# Designing an antibody against a Hydrogenobaculum DUF1858 protein

The target is a DUF1858 domain-containing protein from an unclassified Hydrogenobaculum, possibly just one domain of it.

Target sequence: MNAVRISMDMTLVELFSVVPESRNLLMNYGLNKLIEEDVLDVLGDKLSVHGLFKISCVPEEEKYEVWNKIVSLTS

The site is mostly helical, with acidic residues, lysines and hydrophobic side chains close together. The binder is an antibody Fv, numbered sequentially along each chain.

Starting design: VH: EVQLVESGGGLVQPGGSLRLSCAASGYLTNTRGWNWVRQAPGKGLEWVGWINSYTGRKTYAADFKRRFTFSLDTSKSTAYLQMNSLRAEDTAVYYCAKIVHDEGKKKKYQIVWGQGTLVTVSS VL: DIQMTQSPSSLSASVGDRVTITCSASQDVFFFLNWYQQKPGKAPKVLIYFASDLQSGVPSRFSGSGSGTDFTLTISSLQPEDFATYYCQQSRIRPYTFGQGTKVEIK

Predicted starting complex, target first:
Amino acid sequence: MNAVRISMDMTLVELFSVVPESRNLLMNYGLNKLIEEDVLDVLGDKLSVHGLFKISCVPEEEKYEVWNKIVSLTS
Amino acid sequence: EVQLVESGGGLVQPGGSLRLSCAASGYLTNTRGWNWVRQAPGKGLEWVGWINSYTGRKTYAADFKRRFTFSLDTSKSTAYLQMNSLRAEDTAVYYCAKIVHDEGKKKKYQIVWGQGTLVTVSS
Amino acid sequence: DIQMTQSPSSLSASVGDRVTITCSASQDVFFFLNWYQQKPGKAPKVLIYFASDLQSGVPSRFSGSGSGTDFTLTISSLQPEDFATYYCQQSRIRPYTFGQGTKVEIK
């Protein structure tokens, strides 16, 4: 099976290792703030994609739009 | 090891101005946020604001927006707090603080504080 | 702005006692909560970051717990050097506000 399976329960580091372009897609959905506050290196192994969307208060519709773009990169 | 040293405090009359400095030494260029925090005598800690050394973005707590200005000299690894139109209630010890990372241990996270500089606003 | 309320404002305890200090946020701050210790005439020193992560060099008798709006700092066995004022600070949304402080006095 060549398809890569991903979920929002993955940590940010796990996602970036599997789908590197997801980093750019998440930049405006909370990732910029983690970088700006110098905490991504510490949090990247602990915080899930779902957690990032939650702490960034991403609207539900927007959350699934950006996630679907990330999923599309796996095929 | 990162160290922060504040300076520029002193006695000033109401309506006066002072510029505080926060000089960083050690590992400097990989961290972004420079925080200012103050503490009036016998009182608690109050966040004054923050400047990002990478973007130049600034955020002030509401009470300070008009009278205080942050700036940076990245070549000297120094942040500045310009305080204008000072009032008696601005009497406080002023601290700077930063998040730093130990380069040898990427996941190590530290919040470093300076020892503070005293500003006294009195006639 | 997110208001941070500590309880109690002060307490007296004996060496060896278990001490707990609570901190409540007016809005959800998730795990973005720091605890500081400050001794008279000194700068604050961080004890706990991200609600429960112990800063390097801090004794293991200090621990933090909680998430969301309610947080606790615990000193499992109070020592003479723990006589200080303790502050919480949220770091989710600027301005990064502090609690009013809790003064711990040794009997």
């Amino acid at each position: 099976m060549n398809a890569v399976r991903i979920s929002m329960d993955m940590t940010l580091v796990e996602l970036f290792s599997v789908v590197p372009e997801s980093r750019n897609l998440l930049m405006n959905y909370g990732l910029n703030k983690l970088i700006e506050e110098d905490v991504l290196d510490v949090l990247g192994d602990k915080l899930s994609v779902h957690g990032l969307f939650k702490i960034s208060c991403v609207p539900e519709e927007e959350k699934y739009e950006v996630w679907n773009k990330i999923v599309s990169l796996t095929s | 090891e990162v160290q922060l040293v504040e300076s520029g405090g002193g006695l000033v009359q109401p309506g006066g101005s002072l510029r505080l400095s926060c000089a960083a030494s050690g590992y400097l260029t990989n961290t972004r946020g420079w925080n200012w925090v103050r503490q009036a005598p016998g009182k608690g800690l109050e966040w004054v604001g923050w400047i990002n050394s990478y973007t130049g973005r600034k955020t002030y707590a509401a009470d300070f927006k008009r009278r205080f200005t942050f700036s940076l000299d990245t070549s000297k690894s120094t942040a500045y707090l310009q305080m204008n139109s000072l009032r008696a209630e601005d009497t406080a010890v002023y601290y700077c603080a930063k998040i730093v990372h130990d380069e040898g241990k990427k996941k190590k996270y530290q919040i470093v504080w300076g020892q503070g500089t005293l500003v006294t606003v009195s006639s | 702005d997110i208001q941070m309320t500590q309880s109690p404002s002060s307490l007296s305890a004996s060496v060896g006692d278990r001490v707990t200090i609570t901190c409540s946020a007016s809005q959800d701050v998730f795990f973005f909560l720091n605890w500081y210790q400050q001794k008279p005439g000194k700068a604050p020193k961080v004890l706990i970051y991200f609600a429960s992560d112990l800063q390097s060099g801090v004794p293991s008798r200090f621990s933090g717990s909680g998430s969301g709006t309610d947080f606790t700092l615990t000193i499992s066995s109070l020592q003479p050097e723990d006589f200080a004022t303790y502050y919480c600070q949220q770091s989710r949304i600027r301005p990064y506000t502090f609690g009013q402080g809790t003064k711990v006095e040794i009997k």

All structures and binding outcomes here are computed, and none has been measured. Each design modifies the running best, initially the starting design.

## Design 1

Heavy-chain lysine 107 changes to glutamine, and light-chain phenylalanine 30 to valine. Lys107 has no steady target contact, while Phe30 rests against target Lys54 and Ile55. Does this design at least match the running best?

Prediction: No, it falls far short.

No reliable binding pose emerges. Valine may be too short to replace the ring, but the two substitutions are not separated here. Neither is kept.

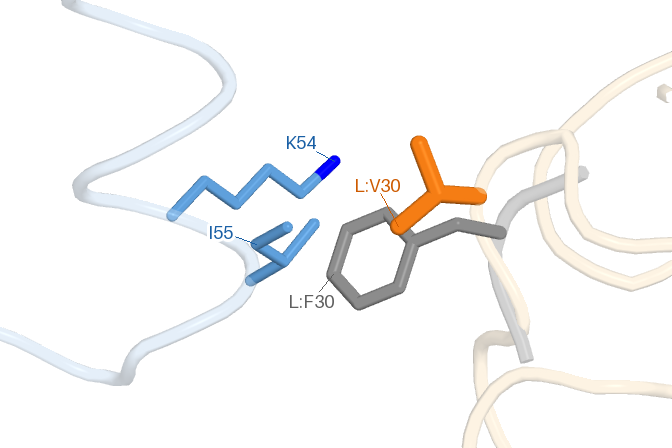
Light-chain phenylalanine 30 to valine near target Lys54 and Ile55, with the old side chain gray, the new one orange and target residues blue. Here and below, any dashes link polar atoms that lie close in one sampled model; some don't hold up in repeat predictions, and the text doesn't count them.

## Design 2

Heavy-chain lysine 107, in CDR-H3 and without a steady target contact, changes to leucine. How does binding shift, if at all?

Prediction: It stays about the same.

Leucine also finds no steady partner, which probably explains the indifference. Elsewhere, heavy-chain Thr31 gains packing on target Asp38, while heavy-chain Arg32 loses its salt bridge to that residue. Lysine stays.

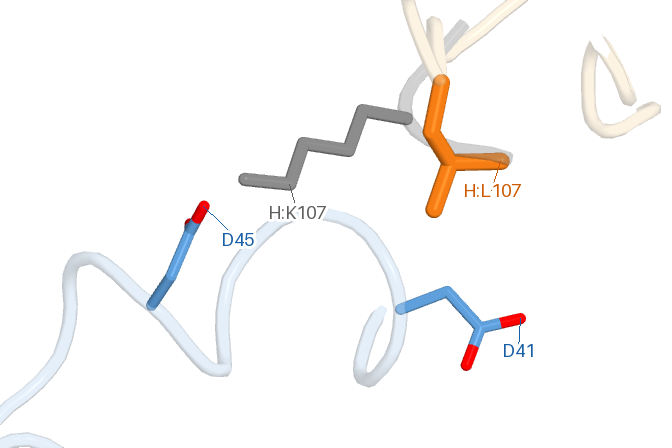
Heavy-chain lysine 107 to leucine, with target Asp41 and Asp45.

## Design 3

Light-chain arginine 94 changes to tyrosine. This CDR-L3 arginine forms salt bridges with target Glu36 and Glu37, but also lies near the positive Lys33. Is binding stronger or weaker?

Prediction: Much weaker.

The model cannot place the antibody with confidence. Pairing with two glutamates apparently outweighs any repulsion from the lysine, and neutral tyrosine cannot supply that charge. Arginine stays.

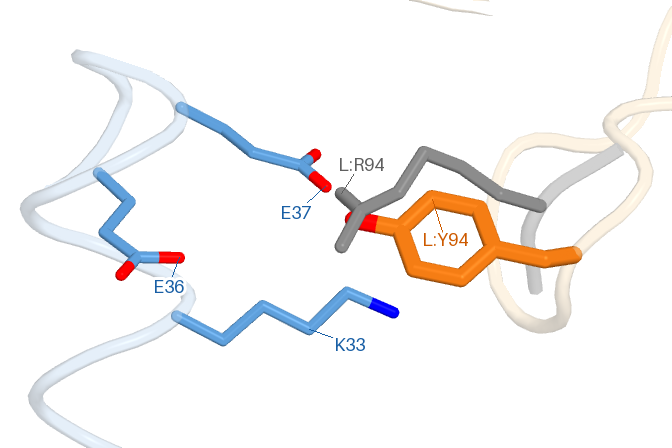
Light-chain arginine 94 to tyrosine, with target Lys33, Glu36 and Glu37.

## Design 4

In heavy-chain CDR-H3, glutamate 103 changes to tyrosine and tyrosine 109 to phenylalanine. Glu103 has no steady contact, and Tyr109 packs against target Val39 and Val42. Is this design at least as good as the running best?

Prediction: Yes, and it surpasses it.

Tyr103 makes no steady contact, Phe109 touches Val42, and the contacts at target Asp38 rearrange as in design 2. Removing a negative charge near an acidic surface could help, as could removing a hydroxyl beside valines, but neither can be credited alone. Both carry forward.

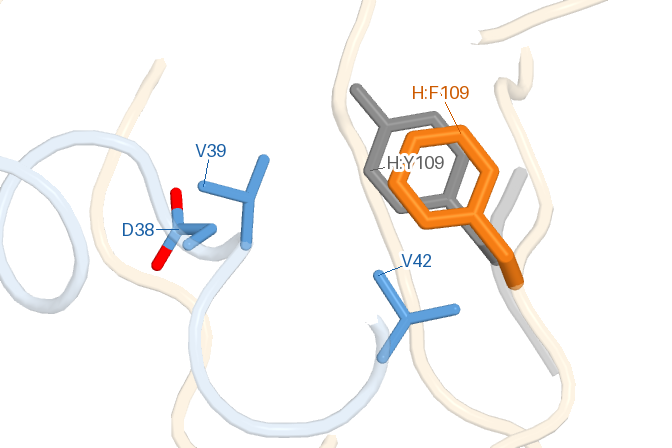
Heavy-chain tyrosine 109 to phenylalanine, with target Asp38, Val39 and Val42.

## Design 5

Light-chain arginine 92, which now only grazes target Lys33, Ile55 and Cys57, changes to tyrosine. Which way does binding move, if either?

Prediction: It moves upward.

Tyr92 hydrogen-bonds to the backbone of target Ile55 and, through its own backbone, to Lys33. Heavy-chain Phe109 also picks up target Val39. Tyrosine probably fits more snugly while removing a positive charge near a lysine. This becomes the running best.

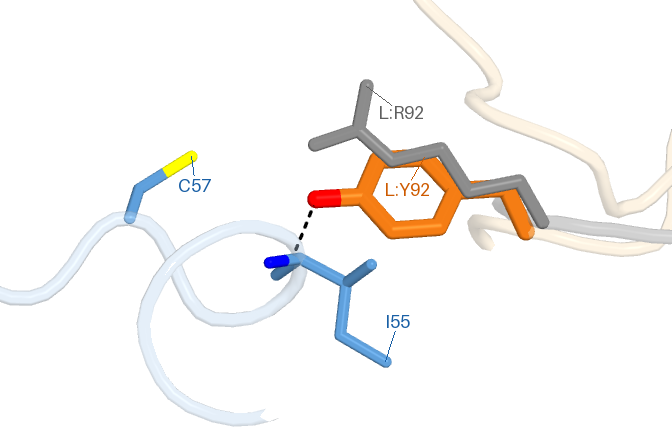
Light-chain arginine 92 to tyrosine, with target Ile55 and Cys57.

## Design 6

Heavy-chain isoleucine 99, packed against target Asp38, changes to phenylalanine. Does that make binding stronger or weaker?

Prediction: Weaker.

The ring merely brushes target Glu37, Asp38 and Val39. Heavy-chain Thr31 and Arg32 lose their packing on Asp38, and Arg32 loses its backbone hydrogen bond there, though it gains a salt bridge to Asp38 and contacts with Ile35 and Glu36. The bulkier side chain seems to disturb the fit around the aspartate. Isoleucine stays.

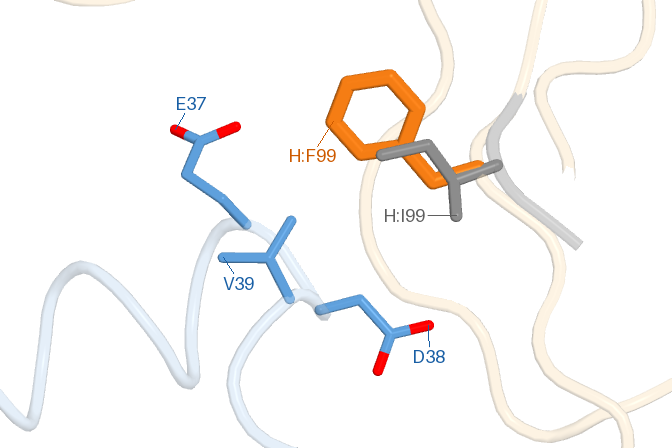
Heavy-chain isoleucine 99 to phenylalanine, with target Glu37, Asp38 and Val39.

## Design 7

Light-chain phenylalanine 50 changes to methionine. This CDR-L2 ring covers target Val39, Val42 and Leu43. Does the design hold level with the running best?

Prediction: No, it falls short.

Methionine keeps Val39 and Leu43 but misses Val42, and heavy-chain Arg32 stops packing on target Asp38. A flexible chain probably covers this hydrophobic patch less well than a flat ring. Phenylalanine stays.

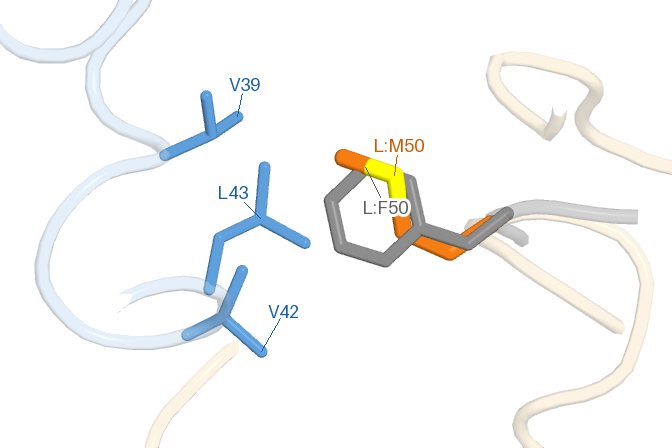
Light-chain phenylalanine 50 to methionine, with target Val39, Val42 and Leu43.

## Design 8

Heavy-chain lysine 106, a CDR-H3 residue with no steady target contact, changes to proline. What happens to binding?

Prediction: It shifts upward.

Proline makes no steady contact either. Light-chain Phe50 loses target Val42, and light-chain Arg94 is no longer close to target Lys33. The contacts do not clearly explain the gain, although proline may stiffen the loop in a useful shape. It carries forward.

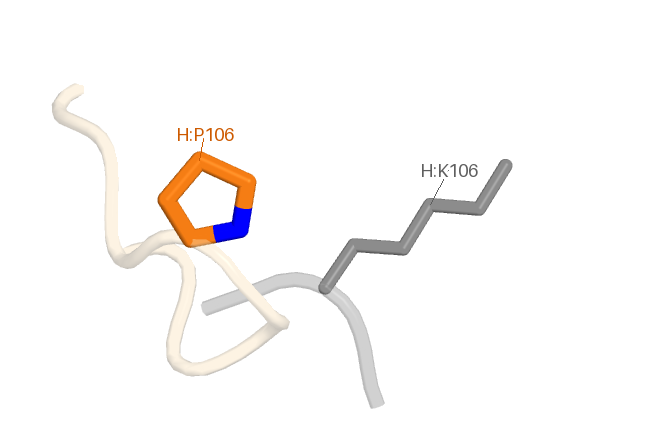
Heavy-chain lysine 106 to proline, with the old binder laid onto the new pose and no target residue near enough to draw.

## Design 9

Light-chain tyrosine 96, which hydrogen-bonds to target Glu37 from CDR-L3, changes to lysine. Is the result stronger or weaker binding?

Prediction: Stronger.

Lys96 forms a salt bridge with Glu37. A second positive charge, alongside light-chain Arg94, likely suits this acidic spot better than a neutral hydroxyl does. This becomes the running best.

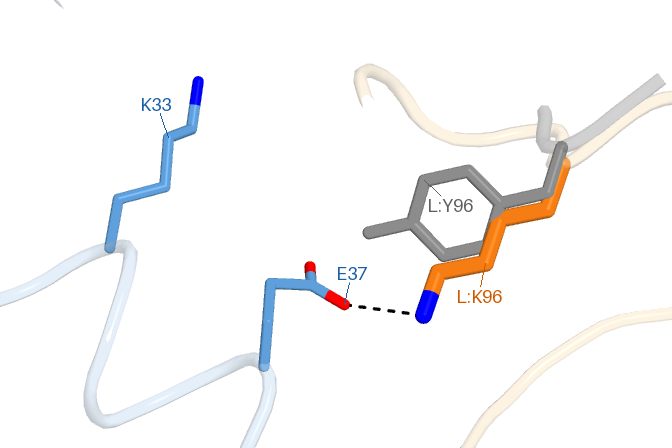
Light-chain tyrosine 96 to lysine, with target Lys33 and Glu37.

## Design 10

In light-chain CDR-L1, phenylalanine 31 changes to valine and phenylalanine 32 to isoleucine. Phe31 lies against target Leu43 and Leu47, and Phe32 against Leu43 and Ile55. Does this design reach the bar set by the running best?

Prediction: No, it falls far below.

No dependable pose is found. Both replacements are hydrophobic, so lost size and shape are the likely problem, though their separate effects are unknown. Both rings stay.

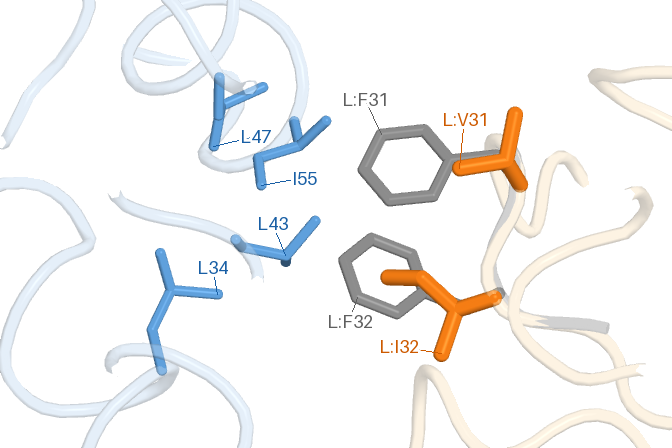
Light-chain phenylalanine 31 to valine and phenylalanine 32 to isoleucine, laid onto the earlier pose, with target Leu34, Leu43, Leu47 and Ile55.

## Design 11

Light-chain phenylalanine 50, now resting on target Val39 and Leu43, changes to serine. Does binding shift, and in which direction?

Prediction: It shifts sharply downward.

The antibody's placement becomes uncertain. Small, polar serine presumably leaves bare a hydrophobic surface that methionine could still cover in part. The substitution is dropped.

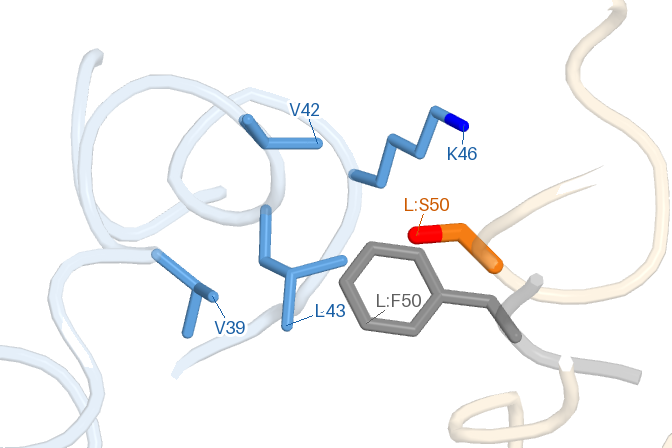
Light-chain phenylalanine 50 to serine, with target Val39, Val42, Leu43 and Lys46.

## Design 12

Light-chain phenylalanine 50, in contact with target Val39 and Leu43, changes to tyrosine. Which word fits its binding, stronger or weaker?

Prediction: Weaker, by a wide margin.

Tyr50 touches only Leu43. Its hydroxyl may crowd the site or be buried without a partner. Together with methionine and serine, this suggests that the position needs both a ring and a nonpolar edge. Phenylalanine stays.

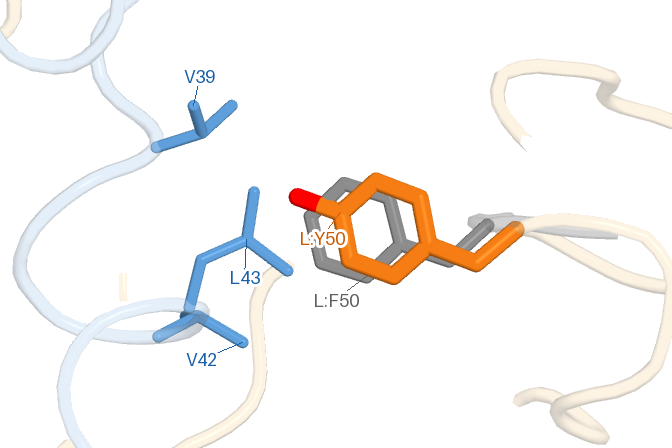
Light-chain phenylalanine 50 to tyrosine, with target Val39, Val42 and Leu43.

## Design 13

Light-chain phenylalanine 32, which spans target Leu43 and Ile55, changes to leucine. Does the design equal or beat the running best?

Prediction: No, it falls short.

Leu32 has no steady contact, and heavy-chain Phe109 loses target Val39. Leucine appears to lack the ring's reach, consistent with design 10. Phenylalanine stays.

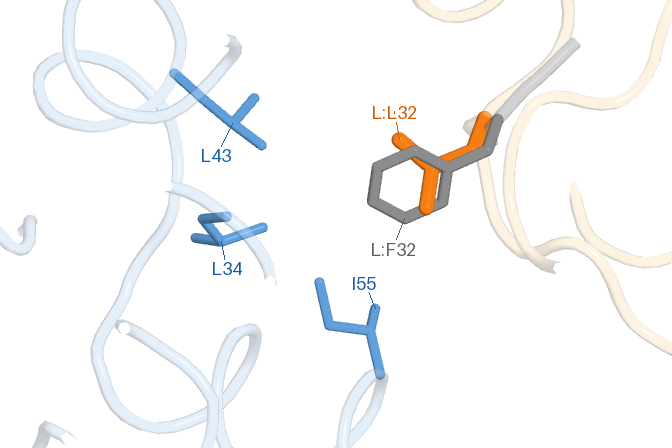
Light-chain phenylalanine 32 to leucine, with target Leu34, Leu43 and Ile55.

## Design 14

Light-chain phenylalanine 31, seated against target Leu43 and Leu47, changes to threonine. How does binding respond?

Prediction: It drops steeply.

Thr31 holds neither leucine, and heavy-chain Phe109 again loses target Val39. Like valine, threonine is probably too short for this spot, and it is polar as well. The substitution is dropped.

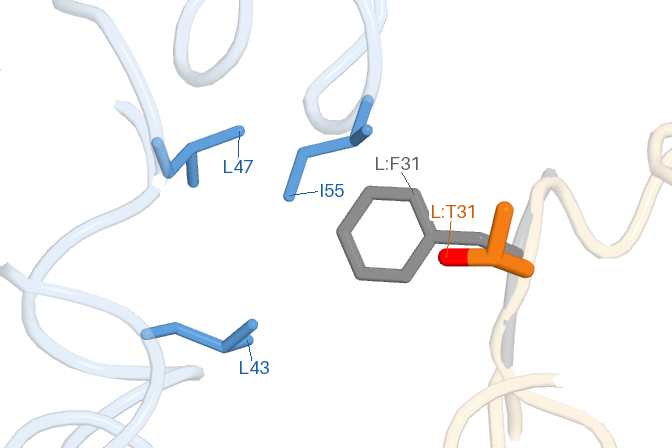
Light-chain phenylalanine 31 to threonine, with target Leu43, Leu47 and Ile55.

## Design 15

Light-chain phenylalanine 30, lying against target Lys54 and Ile55, changes to arginine. Does binding come out stronger or weaker?

Prediction: Far weaker.

No convincing pose results. Arginine would remove the ring and set a positive charge beside Lys54. The decline with neutral valine in design 1, though that design has a second substitution, suggests that the ring itself matters. Phenylalanine stays.

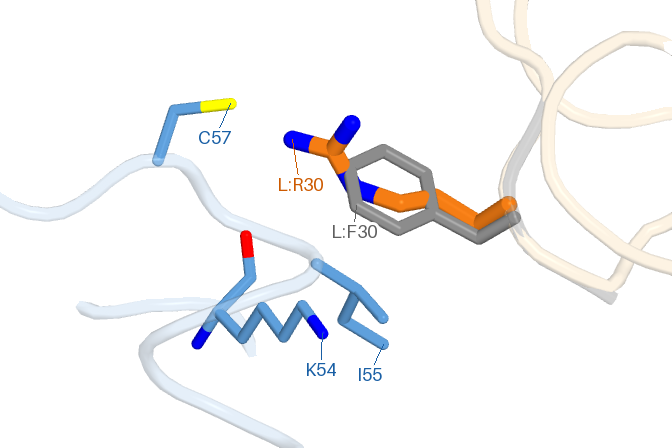
Light-chain phenylalanine 30 to arginine, laid onto the earlier pose, with target Lys54, Ile55 and Cys57.

## The best design

Design 9 is the overall best, with a confidently modelled interface and far better predicted binding than the start. It carries heavy-chain Tyr103, Pro106 and Phe109, and light-chain Tyr92 and Lys96. In its model, heavy-chain His101 and Tyr103 both hydrogen-bond to and pack against target Asp41.

Final sequence: VH: EVQLVESGGGLVQPGGSLRLSCAASGYLTNTRGWNWVRQAPGKGLEWVGWINSYTGRKTYAADFKRRFTFSLDTSKSTAYLQMNSLRAEDTAVYYCAKIVHDYGKPKKFQIVWGQGTLVTVSS VL: DIQMTQSPSSLSASVGDRVTITCSASQDVFFFLNWYQQKPGKAPKVLIYFASDLQSGVPSRFSGSGSGTDFTLTISSLQPEDFATYYCQQSYIRPKTFGQGTKVEIK

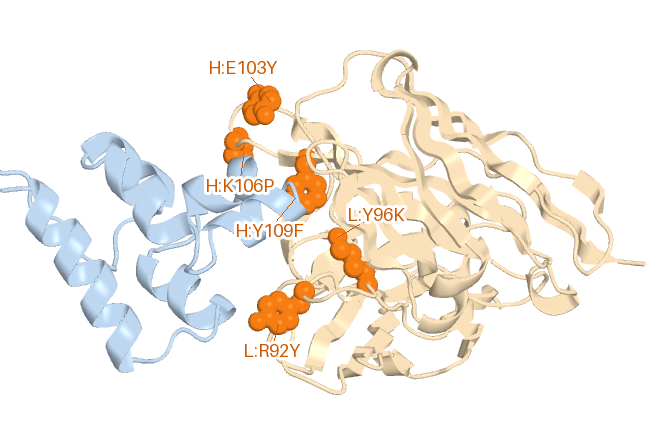
The whole final complex, with the target pale blue, the binder pale orange and side chains that differ from the start as orange spheres.

## What this target wants

The predictions favor phenylalanines at light-chain positions 30, 31, 32 and 50, covering the hydrophobic face formed by target Val39, Leu43, Leu47 and Ile55. They disfavor the smaller, polar or charged replacements tried there, even tyrosine at position 50.

At target Glu36 and Glu37, they favor positive charge from light-chain Arg94 and Lys96, and disfavor trading that arginine for tyrosine. At light-chain position 92, however, they prefer a tyrosine that reaches the backbone of target Ile55.

In heavy-chain CDR-H3, they favor isoleucine over a bulky ring at position 99, against target Asp38. They also favor Pro106 and, as a pair, Tyr103 and Phe109, while position 107 accepts lysine or leucine about equally.